The binder covers a mixed surface on its target: the greasy face of a helix with the loop leading into it, and beside them a set of strands joined to a loop of small and polar residues. The target is UPF0235 protein KC479_03170, a bacterial protein, and the binder is an antibody Fv. Binding was never measured; every structure and effect described here came from a structure prediction model.

Target sequence: MRLKVRLIPRASRDAIAGFDASGNLRIRVTAPPVNGAANAAMLKLVARRLRLAPTSVVLVQGAASRTKVLDVPLDEEAVRSRLRH

Starting design, VH (HC) then VL (LC): VH: DVQLQESGPSLVKPSQTLSLTCSVTGDVERVSEWSWIRKFPGNRLEYMGFVDDEDRTKYNPSLKSRISITRDTSKNQYYLDLNSVTTEDTATYYCANGLLFYWGQGTLVTVSA VL: DIVLTQSPATLSVTPGNSVSLSCRASQSIYNFLHWYQQKSHESPRLLIKYASILDSGIPSRFSGSGSGTDFTLSINSVETEDFGMYFCQQFANMPFTFGGGTKLEIK

Folding the sequences together gives this model.
Amino acid sequence: MRLKVRLIPRASRDAIAGFDASGNLRIRVTAPPVNGAANAAMLKLVARRLRLAPTSVVLVQGAASRTKVLDVPLDEEAVRSRLRH
Amino acid sequence: DVQLQESGPSLVKPSQTLSLTCSVTGDVERVSEWSWIRKFPGNRLEYMGFVDDEDRTKYNPSLKSRISITRDTSKNQYYLDLNSVTTEDTATYYCANGLLFYWGQGTLVTVSA
Amino acid sequence: DIVLTQSPATLSVTPGNSVSLSCRASQSIYNFLHWYQQKSHESPRLLIKYASILDSGIPSRFSGSGSGTDFTLSINSVETEDFGMYFCQQFANMPFTFGGGTKLEIK
Repeated sequence: MRLKVRLIPRASRDAIAGFDASGNLRIRVTAPPVNGAANAAMLKLVARRLRLAPTSVVLVQGAASRTKVLDVPLDEEAVRSRLRH
Repeated sequence: DVQLQESGPSLVKPSQTLSLTCSVTGDVERVSEWSWIRKFPGNRLEYMGFVDDEDRTKYNPSLKSRISITRDTSKNQYYLDLNSVTTEDTATYYCANGLLFYWGQGTLVTVSA
Repeated sequence: DIVLTQSPATLSVTPGNSVSLSCRASQSIYNFLHWYQQKSHESPRLLIKYASILDSGIPSRFSGSGSGTDFTLSINSVETEDFGMYFCQQFANMPFTFGGGTKLEIK
């Protein structure tokens, strides 16, 4: 599925902070928003949190934007279920 | 599937504004970030910038004072305006999505007196 | 700006042999690099995403490797349809930049 996310760099800790009202998954990373560091940390965190192989979570839109789209090899129900546990 | 097609003039005079349109068909709701790229004679590619679905833009600093990228989502069209062109702006212009997975066919624009 | 340096500039190969094309970044870009093929009078064709992920419909004789600053595109058993230009492109930092390209020509 295509997962909409909002990336918050330079946060105090790495965390997935749930969905907002627009359906964006809020993702916090400590990494700075430079040279791809925040994007790399986000992809790693999402893959780990969803128990997916690191290469199976692909950024497909928004590399230079705060709001991004990830391609995830799960359906939306599976993503939401794994995020609740 | 998303299809992109560039359109506009093939010849522009120096000091004028180069204006191009990108028309998008197919699964348009899956893409919300639109880029322009150009290829110079001699095979050098330059990323020009993008516009997103919140009308936020980021431009190559080399073009920042001359470039404008806008959209009309009611028509599924995206626009490039490049002001004050010179012969050095002669290139093939492409539109693409934000991460350049999908490219248009390209349109050659020649800047000549 | 992140500079991508591709080498060699031109590579002549006999069909059936294997080749490797190099792309080097001026600073770490993690795996945020794509490879493209461009033949005469065509738009760029995406081959490899994220340094190593083969795009759908691309023949398995193409592969990519590397991370950080050093990246390689490999073509096993080159076919006559493979000649043309090959570009790397980084998307780690704006402005996104392209390498100067490698021309693959049939020997």

Residues are numbered sequentially along each chain, not by an antibody scheme. In the starting model, LC Y30 and F32 lay on the target helix around G36, A37, N39, A40 and L43, while LC Q27, A92 and N93 met N35. HC L99 packed against L59, V60 and Q61, HC S32 and E33 bonded around Q61 to S65, and HC F50 sat on A64. This design was the first incumbent.

### Trial 1: HC E33D / LC F32N

My guess is that HC E33D/LC F32N weakens binding, and by a wide margin. In the incumbent, the side chain of HC E33 (CDR-H1) hydrogen-bonded to S65 and the backbone of G62, and LC F32 (CDR-L1) packed on G36, N39, A40 and L43. The model placed neither replacement with confidence. Asparagine is probably too small and polar for the greasy helix face, but the two edits were not separated. The incumbent stayed.

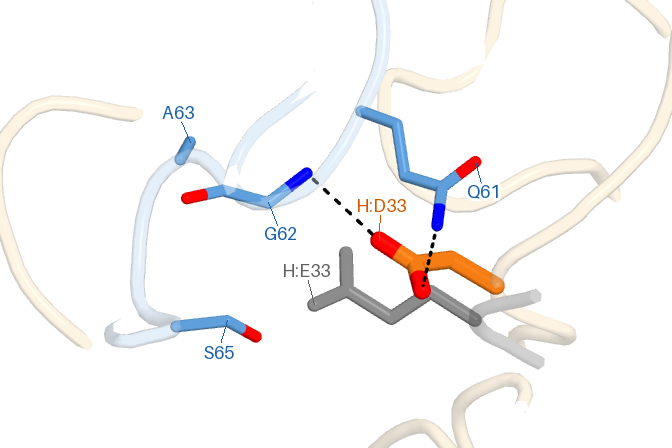
HC E33D beside target residues Q61, G62, A63 and S65 (blue), with the old side chain in gray and the new one in orange. Only one of the repeated predictions is pictured each time, with dashes for its possible hydrogen bonds; the text follows the consensus of the predictions, so the two can differ.

### Trial 2: HC F101Y / LC Y30F / LC N93P

Tried HC F101Y/LC Y30F/LC N93P; binding to the target drops, per model. HC Y101 (CDR-H3) still packed on V60, and LC F30 kept G36, A37 and A40 but left N35. LC N93 (CDR-L3) had both hydrogen-bonded to N35 and packed on it; P93 only packed. The backbone pairing of LC A92 with G36 and the contact of LC F96 with A64 also went. Proline's side chain cannot replace asparagine's hydrogen bond, which may be part of the cost. The incumbent stayed.

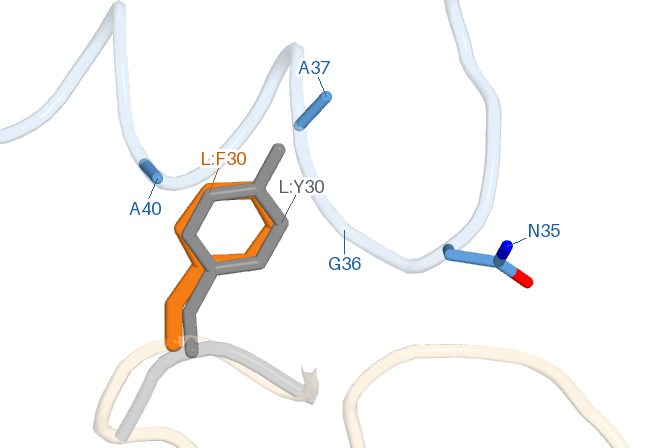
LC Y30F beside target residues N35, G36, A37 and A40.

### Trial 3: HC F50W / HC L99H

Record for HC F50W/HC L99H. Predicted outcome: a large loss of affinity. HC F50 (CDR-H2) had rested on A64, and HC L99 (CDR-H3) on L59, V60 and Q61. Neither new side chain was positioned reliably. Histidine is more polar than leucine and probably suits L59 and V60 less well, though the tryptophan may have contributed. The incumbent stayed.

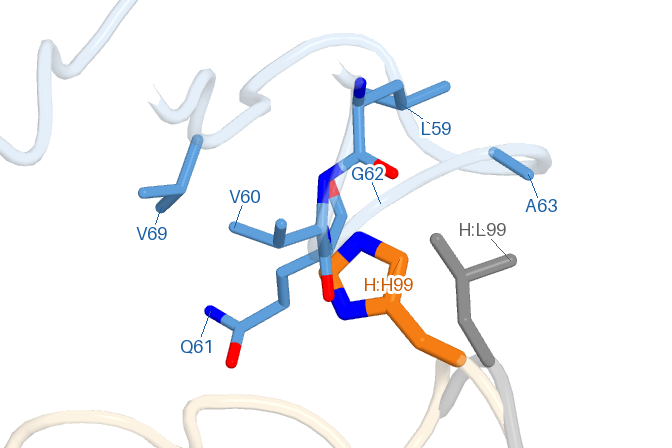
HC L99H, laid onto the earlier design's pose, beside target residues L59, V60, Q61, G62, A63 and V69.

### Trial 4: HC R30N / HC S32L / HC R56Y

HC R30N/HC S32L/HC R56Y vs. the incumbent (predicted binding): a large advantage to the incumbent. HC R30 (CDR-H1) had packed on R2 and bonded to it through its backbone, despite the like charges. HC S32 had bonded to Q61 through both backbone and side chain, while HC R56 (CDR-H2) only grazed R66 and T67. The new interface was not resolved with confidence. Leucine cannot replace serine's side-chain hydrogen bond, but nothing here shows which edit did the damage.

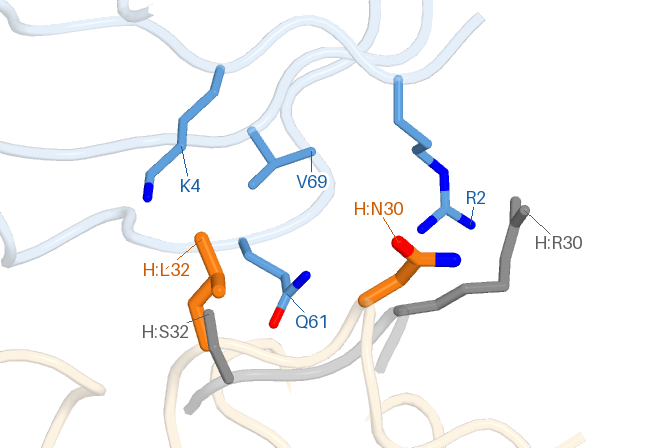
HC S32L and R30N beside target residues R2, K4, Q61 and V69.

### Trial 5: HC S32Q / LC F32Q / LC F96V

In the presence of HC S32Q/LC F32Q/LC F96V, binding to the target appears greatly diminished in the model. The edits touched the HC S32 bonds to Q61, the LC F32 packing on the helix, and the LC F96 (CDR-L3) contact with A64. None of the replacements had a dependable position. A polar glutamine is a poor match for A40 and L43, a plausible but unisolated cause. The incumbent stayed.

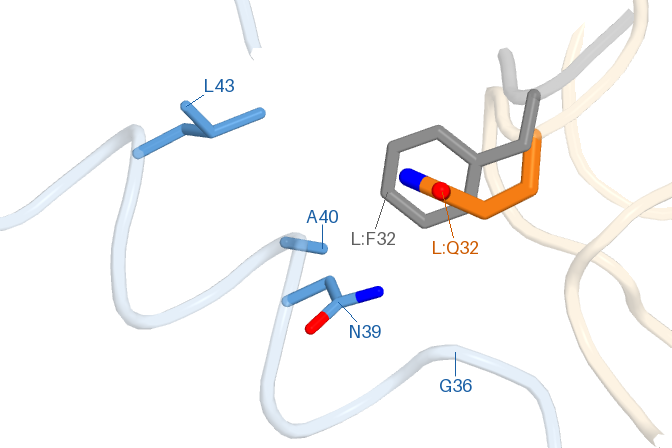
LC F32Q beside target residues G36, N39, A40 and L43.

### Trial 6: HC S32R / HC F50L / LC Y30H

Once the HC S32R/HC F50L/LC Y30H variant is considered, binding of the binder to the target is expected to stay about level with the incumbent. HC R32 lost both bonds to Q61, HC L50 found no lasting contact, and LC H30 held G36, A37 and A40 but not N35. The bond from HC E33 to S65 and the packing of LC F96 on A64 were also lost. Histidine is still aromatic, which may be why the helix contact survived; the contacts do not explain how the other losses were offset. The incumbent was kept.

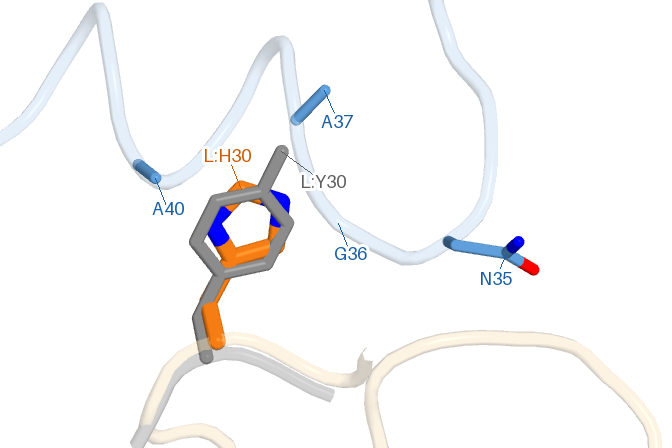
LC Y30H beside target residues N35, G36, A37 and A40.

### Trial 7: HC F101D / LC Y30F / LC F32S

My guess is that HC F101D/LC Y30F/LC F32S weakens binding severely. HC F101 had packed on V60, and the two LC aromatics had covered the helix from G36 to L43. The model gave no trustworthy placement for any of the three new residues. Aspartate's charge suits V60 poorly and serine is far smaller than phenylalanine, so lost greasy contact is the likely theme, without a culprit. The incumbent stayed.

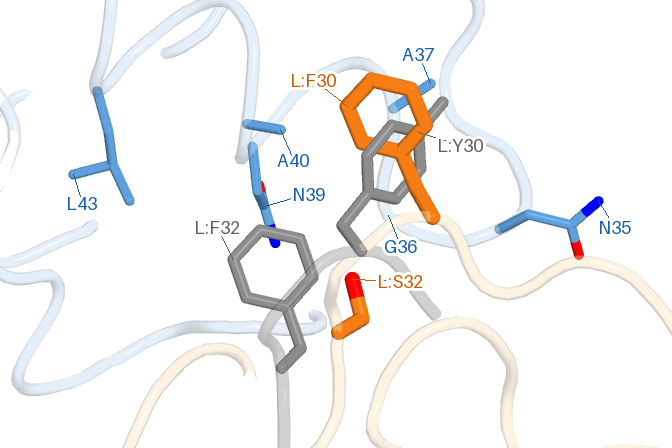
LC Y30F and F32S beside target residues N35, G36, A37, N39, A40 and L43.

### Trial 8: HC R56Y / LC Q27L / LC N93Q

Tried HC R56Y/LC Q27L/LC N93Q; binding to the target rises, per model. HC Y56 packed on S65 and R66, where R56 had made only marginal contact. LC L27 (CDR-L1) exchanged a hydrogen bond to N35 for packing, and LC Q93 packed on N35 while its side chain bonded to that residue's backbone. Nearby, HC F50 and D52 gained contacts with S65, and HC E54 formed a salt bridge with R6. Replacing an arginine near R66 removed a like charge, which may have helped. All three edits were carried forward in the new incumbent.

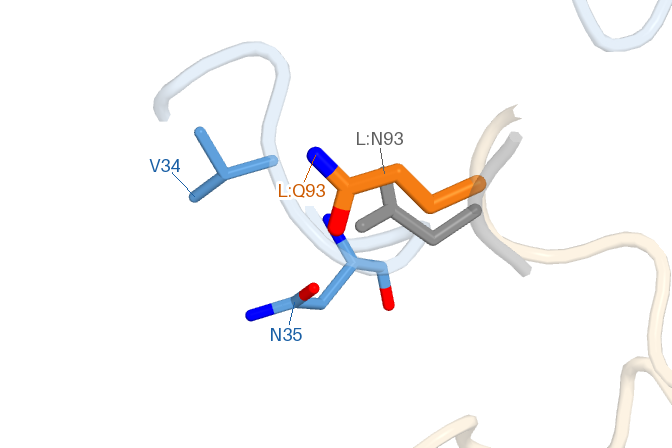
LC N93Q beside target residues V34 and N35.

### Trial 9: HC N97E / HC L99F / LC Y50L

Record for HC N97E/HC L99F/LC Y50L. Predicted outcome: a large loss of affinity. HC E97 (CDR-H3) stayed marginal to V60, as N97 had been. HC F99 kept L59, V60 and Q61 and added G62 and A63. LC L50 (CDR-L2) kept V58 but lost its packing on L59 and the bond to that residue's backbone. HC D53 gained a salt bridge with K4 and LC F96 reached A63, while HC E54 lost its bond to T67. These mixed changes do not explain so large a drop. The incumbent stayed.

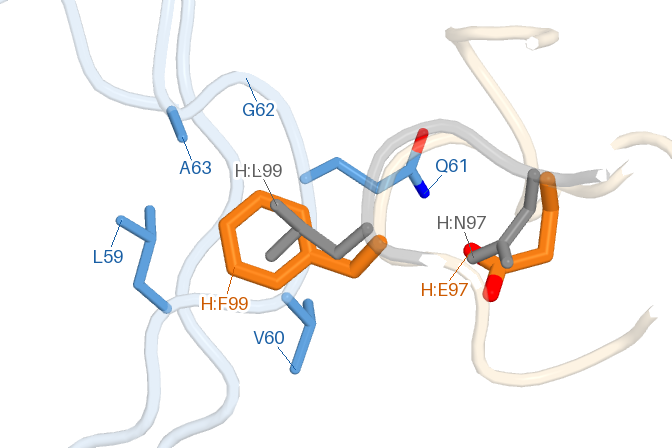
HC L99F and N97E beside target residues L59, V60, Q61, G62 and A63.

### Trial 10: HC L100I / LC Y50S / LC F91N

HC L100I/LC Y50S/LC F91N vs. the incumbent (predicted binding): advantage to the variant. HC L100 (CDR-H3) had no lasting contact; I100 paired backbone to backbone with V60 and packed on it. LC S50 gave up nearly everything Y50 had held at V58 and L59, and LC N91 (CDR-L3) packed on A63, which F91 had scarcely met. HC L99 let go of V60. The new contacts at V60 probably outweighed the loss at LC 50, though the edits came together. All three were carried forward.

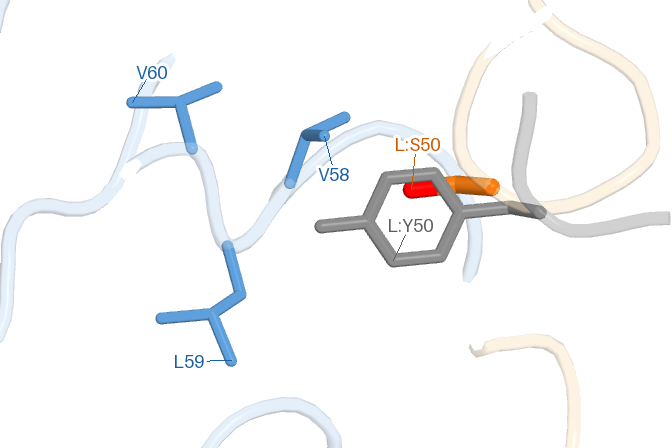
LC Y50S beside target residues V58, L59 and V60.

### Trial 11: LC Y30S / LC F32L / LC A92R

In the presence of LC Y30S/LC F32L/LC A92R, binding to the target appears sharply diminished in the model. LC Y30 and F32 had covered the helix, and A92 had packed on N35 and paired its backbone with G36. No replacement was placed with confidence. Two aromatic rings gave way to smaller side chains, a likely reason, though arginine's bulk beside N35 could also matter. The incumbent stayed.

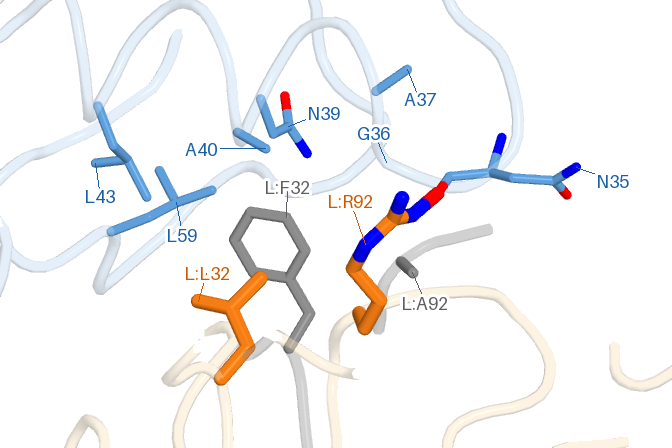
LC F32L and A92R beside target residues N35, G36, A37, N39, A40, L43 and L59.

### Trial 12: HC S32T / HC D53F

Once the HC S32T/HC D53F variant is considered, binding of the binder to the target is expected to increase relative to the incumbent. HC T32 kept serine's backbone and side-chain bonds to Q61 and also packed on it. HC D53 (CDR-H2) had made no lasting contact, whereas F53 packed on T67. Both edits added nonpolar surface without costing a listed bond, which probably helped; their shares are unknown. Both were carried forward.

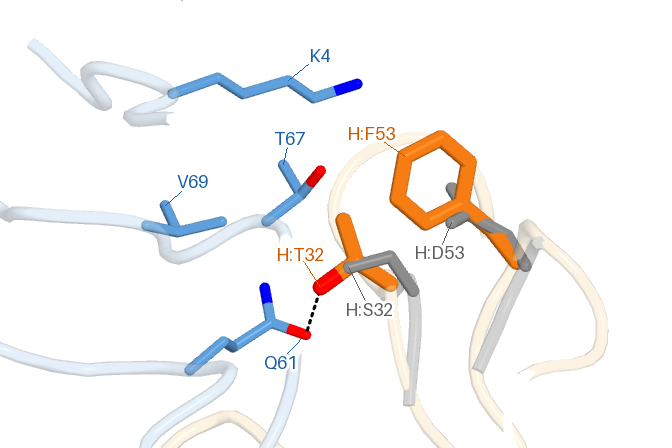
HC S32T and D53F beside target residues K4, Q61, T67 and V69.

### Trial 13: HC V31T / HC D52Y / LC N91I

My guess is that HC V31T/HC D52Y/LC N91I weakens binding. HC T31 was as marginal to Q61 as V31. HC Y52 packed on Q61, G62, S65 and T67 and bonded to the backbone of T67, but D52's bond to S65 was gone. LC I91 nearly lost A63. HC L99 gained contacts with L59 and V60, while HC T32 stopped packing on Q61 and HC E33 and F50 let go of S65. The much larger tyrosine may have crowded its neighbors around S65. The incumbent stayed.

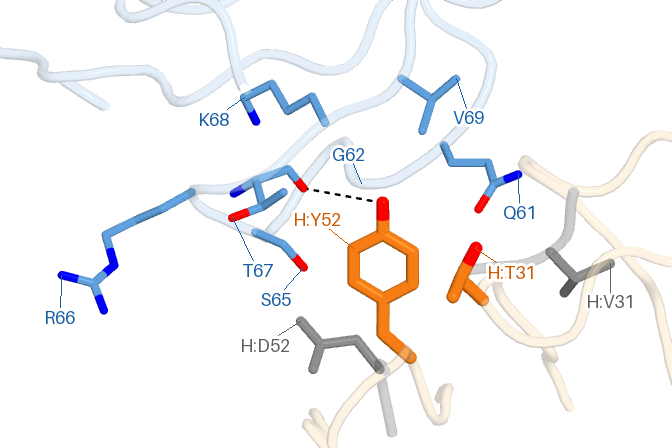
HC D52Y and V31T beside target residues Q61, G62, S65, R66, T67, K68 and V69.

### Trial 14: LC Y30F / LC F32W

Tried LC Y30F/LC F32W; binding to the target drops sharply, per model. Locally little was lost: LC F30 kept G36, A37 and A40, and LC W32 kept all of F32's contacts, including L59, and bonded to the backbone of G36. Elsewhere, HC I100 lost its backbone pairing with V60, LC Q93 its bond to N35, and HC T32 moved its packing from Q61 to V69, while HC E33 gained a backbone bond to Q61. Tryptophan's extra size may have disturbed the fit, but the contacts leave the size of the drop unexplained. The incumbent stayed.

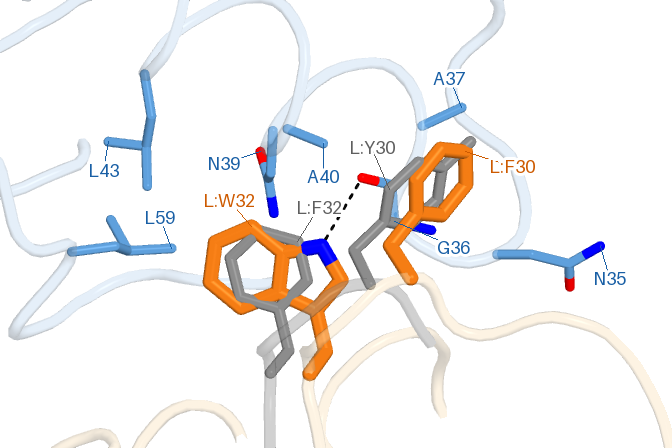
LC F32W and Y30F beside target residues N35, G36, A37, N39, A40, L43 and L59.

### Trial 15: HC T32L / HC Y56D

Record for HC T32L/HC Y56D. Predicted outcome: no clear change in affinity. HC L32 kept the backbone bond to Q61, lost the side-chain bond, and packed on V69 instead. HC D56 exchanged packing on S65 and R66 for a salt bridge with R66. HC F50 lost S65 and HC E54 lost its bond to T67. The opposite charges of D56 and R66 may have offset some of these losses. The incumbent was kept.

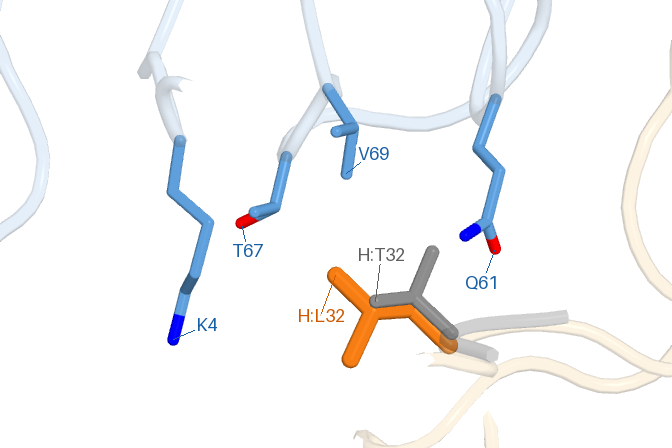
HC T32L beside target residues K4, Q61, T67 and V69.

### The best design

The overall best was the variant from trial 12, predicted to bind far better than the starting design. It carried HC S32T, D53F, R56Y and L100I with LC Q27L, Y50S, F91N and N93Q.

Best design, VH then VL: VH: DVQLQESGPSLVKPSQTLSLTCSVTGDVERVTEWSWIRKFPGNRLEYMGFVDFEDYTKYNPSLKSRISITRDTSKNQYYLDLNSVTTEDTATYYCANGLIFYWGQGTLVTVSA VL: DIVLTQSPATLSVTPGNSVSLSCRASLSIYNFLHWYQQKSHESPRLLIKSASILDSGIPSRFSGSGSGTDFTLSINSVETEDFGMYFCQQNAQMPFTFGGGTKLEIK

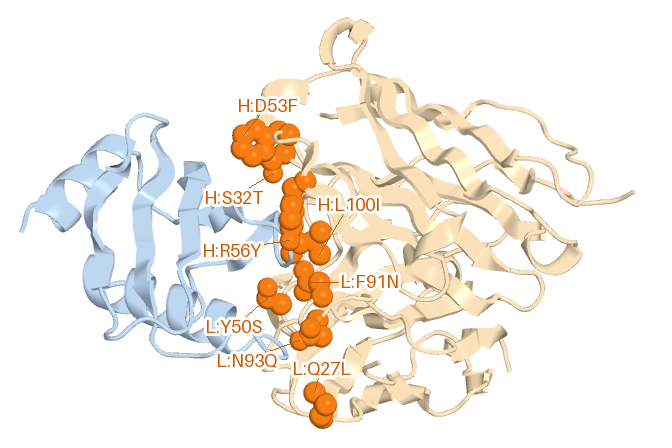
The whole final complex, with the target in pale blue, the binder in pale orange, and the side chains that differ from the start as orange spheres.

### What this target wants from a binder

The predictions favor an aromatic pair on the helix. LC F32 is the clearest position to leave alone: asparagine, glutamine, serine, leucine and tryptophan all came with large predicted losses, though never alone. At LC 30, phenylalanine and histidine could keep the helix contact; serine came with a large loss. Beside them, N35 and G36 favor a side chain at LC 93 that can hydrogen-bond, such as glutamine, and a small residue at LC 92.

On the strands, the predictions favor leucine at HC 99 and isoleucine at HC 100, next to V60. Charge at HC 101 is best avoided. HC 32 looks tolerant: threonine gave the fullest contact with Q61, yet arginine and leucine each appeared in a trial that came out level.

Around S65 to T67, keep glutamate at HC 33, aspartate at HC 52 and phenylalanine at HC 50, with an aromatic at HC 53 and 56. Acidic HC E54 suits R6, and an acid at HC 56 can pair with R66. Most edits were tested in groups, so these preferences are best treated as leads to test one at a time.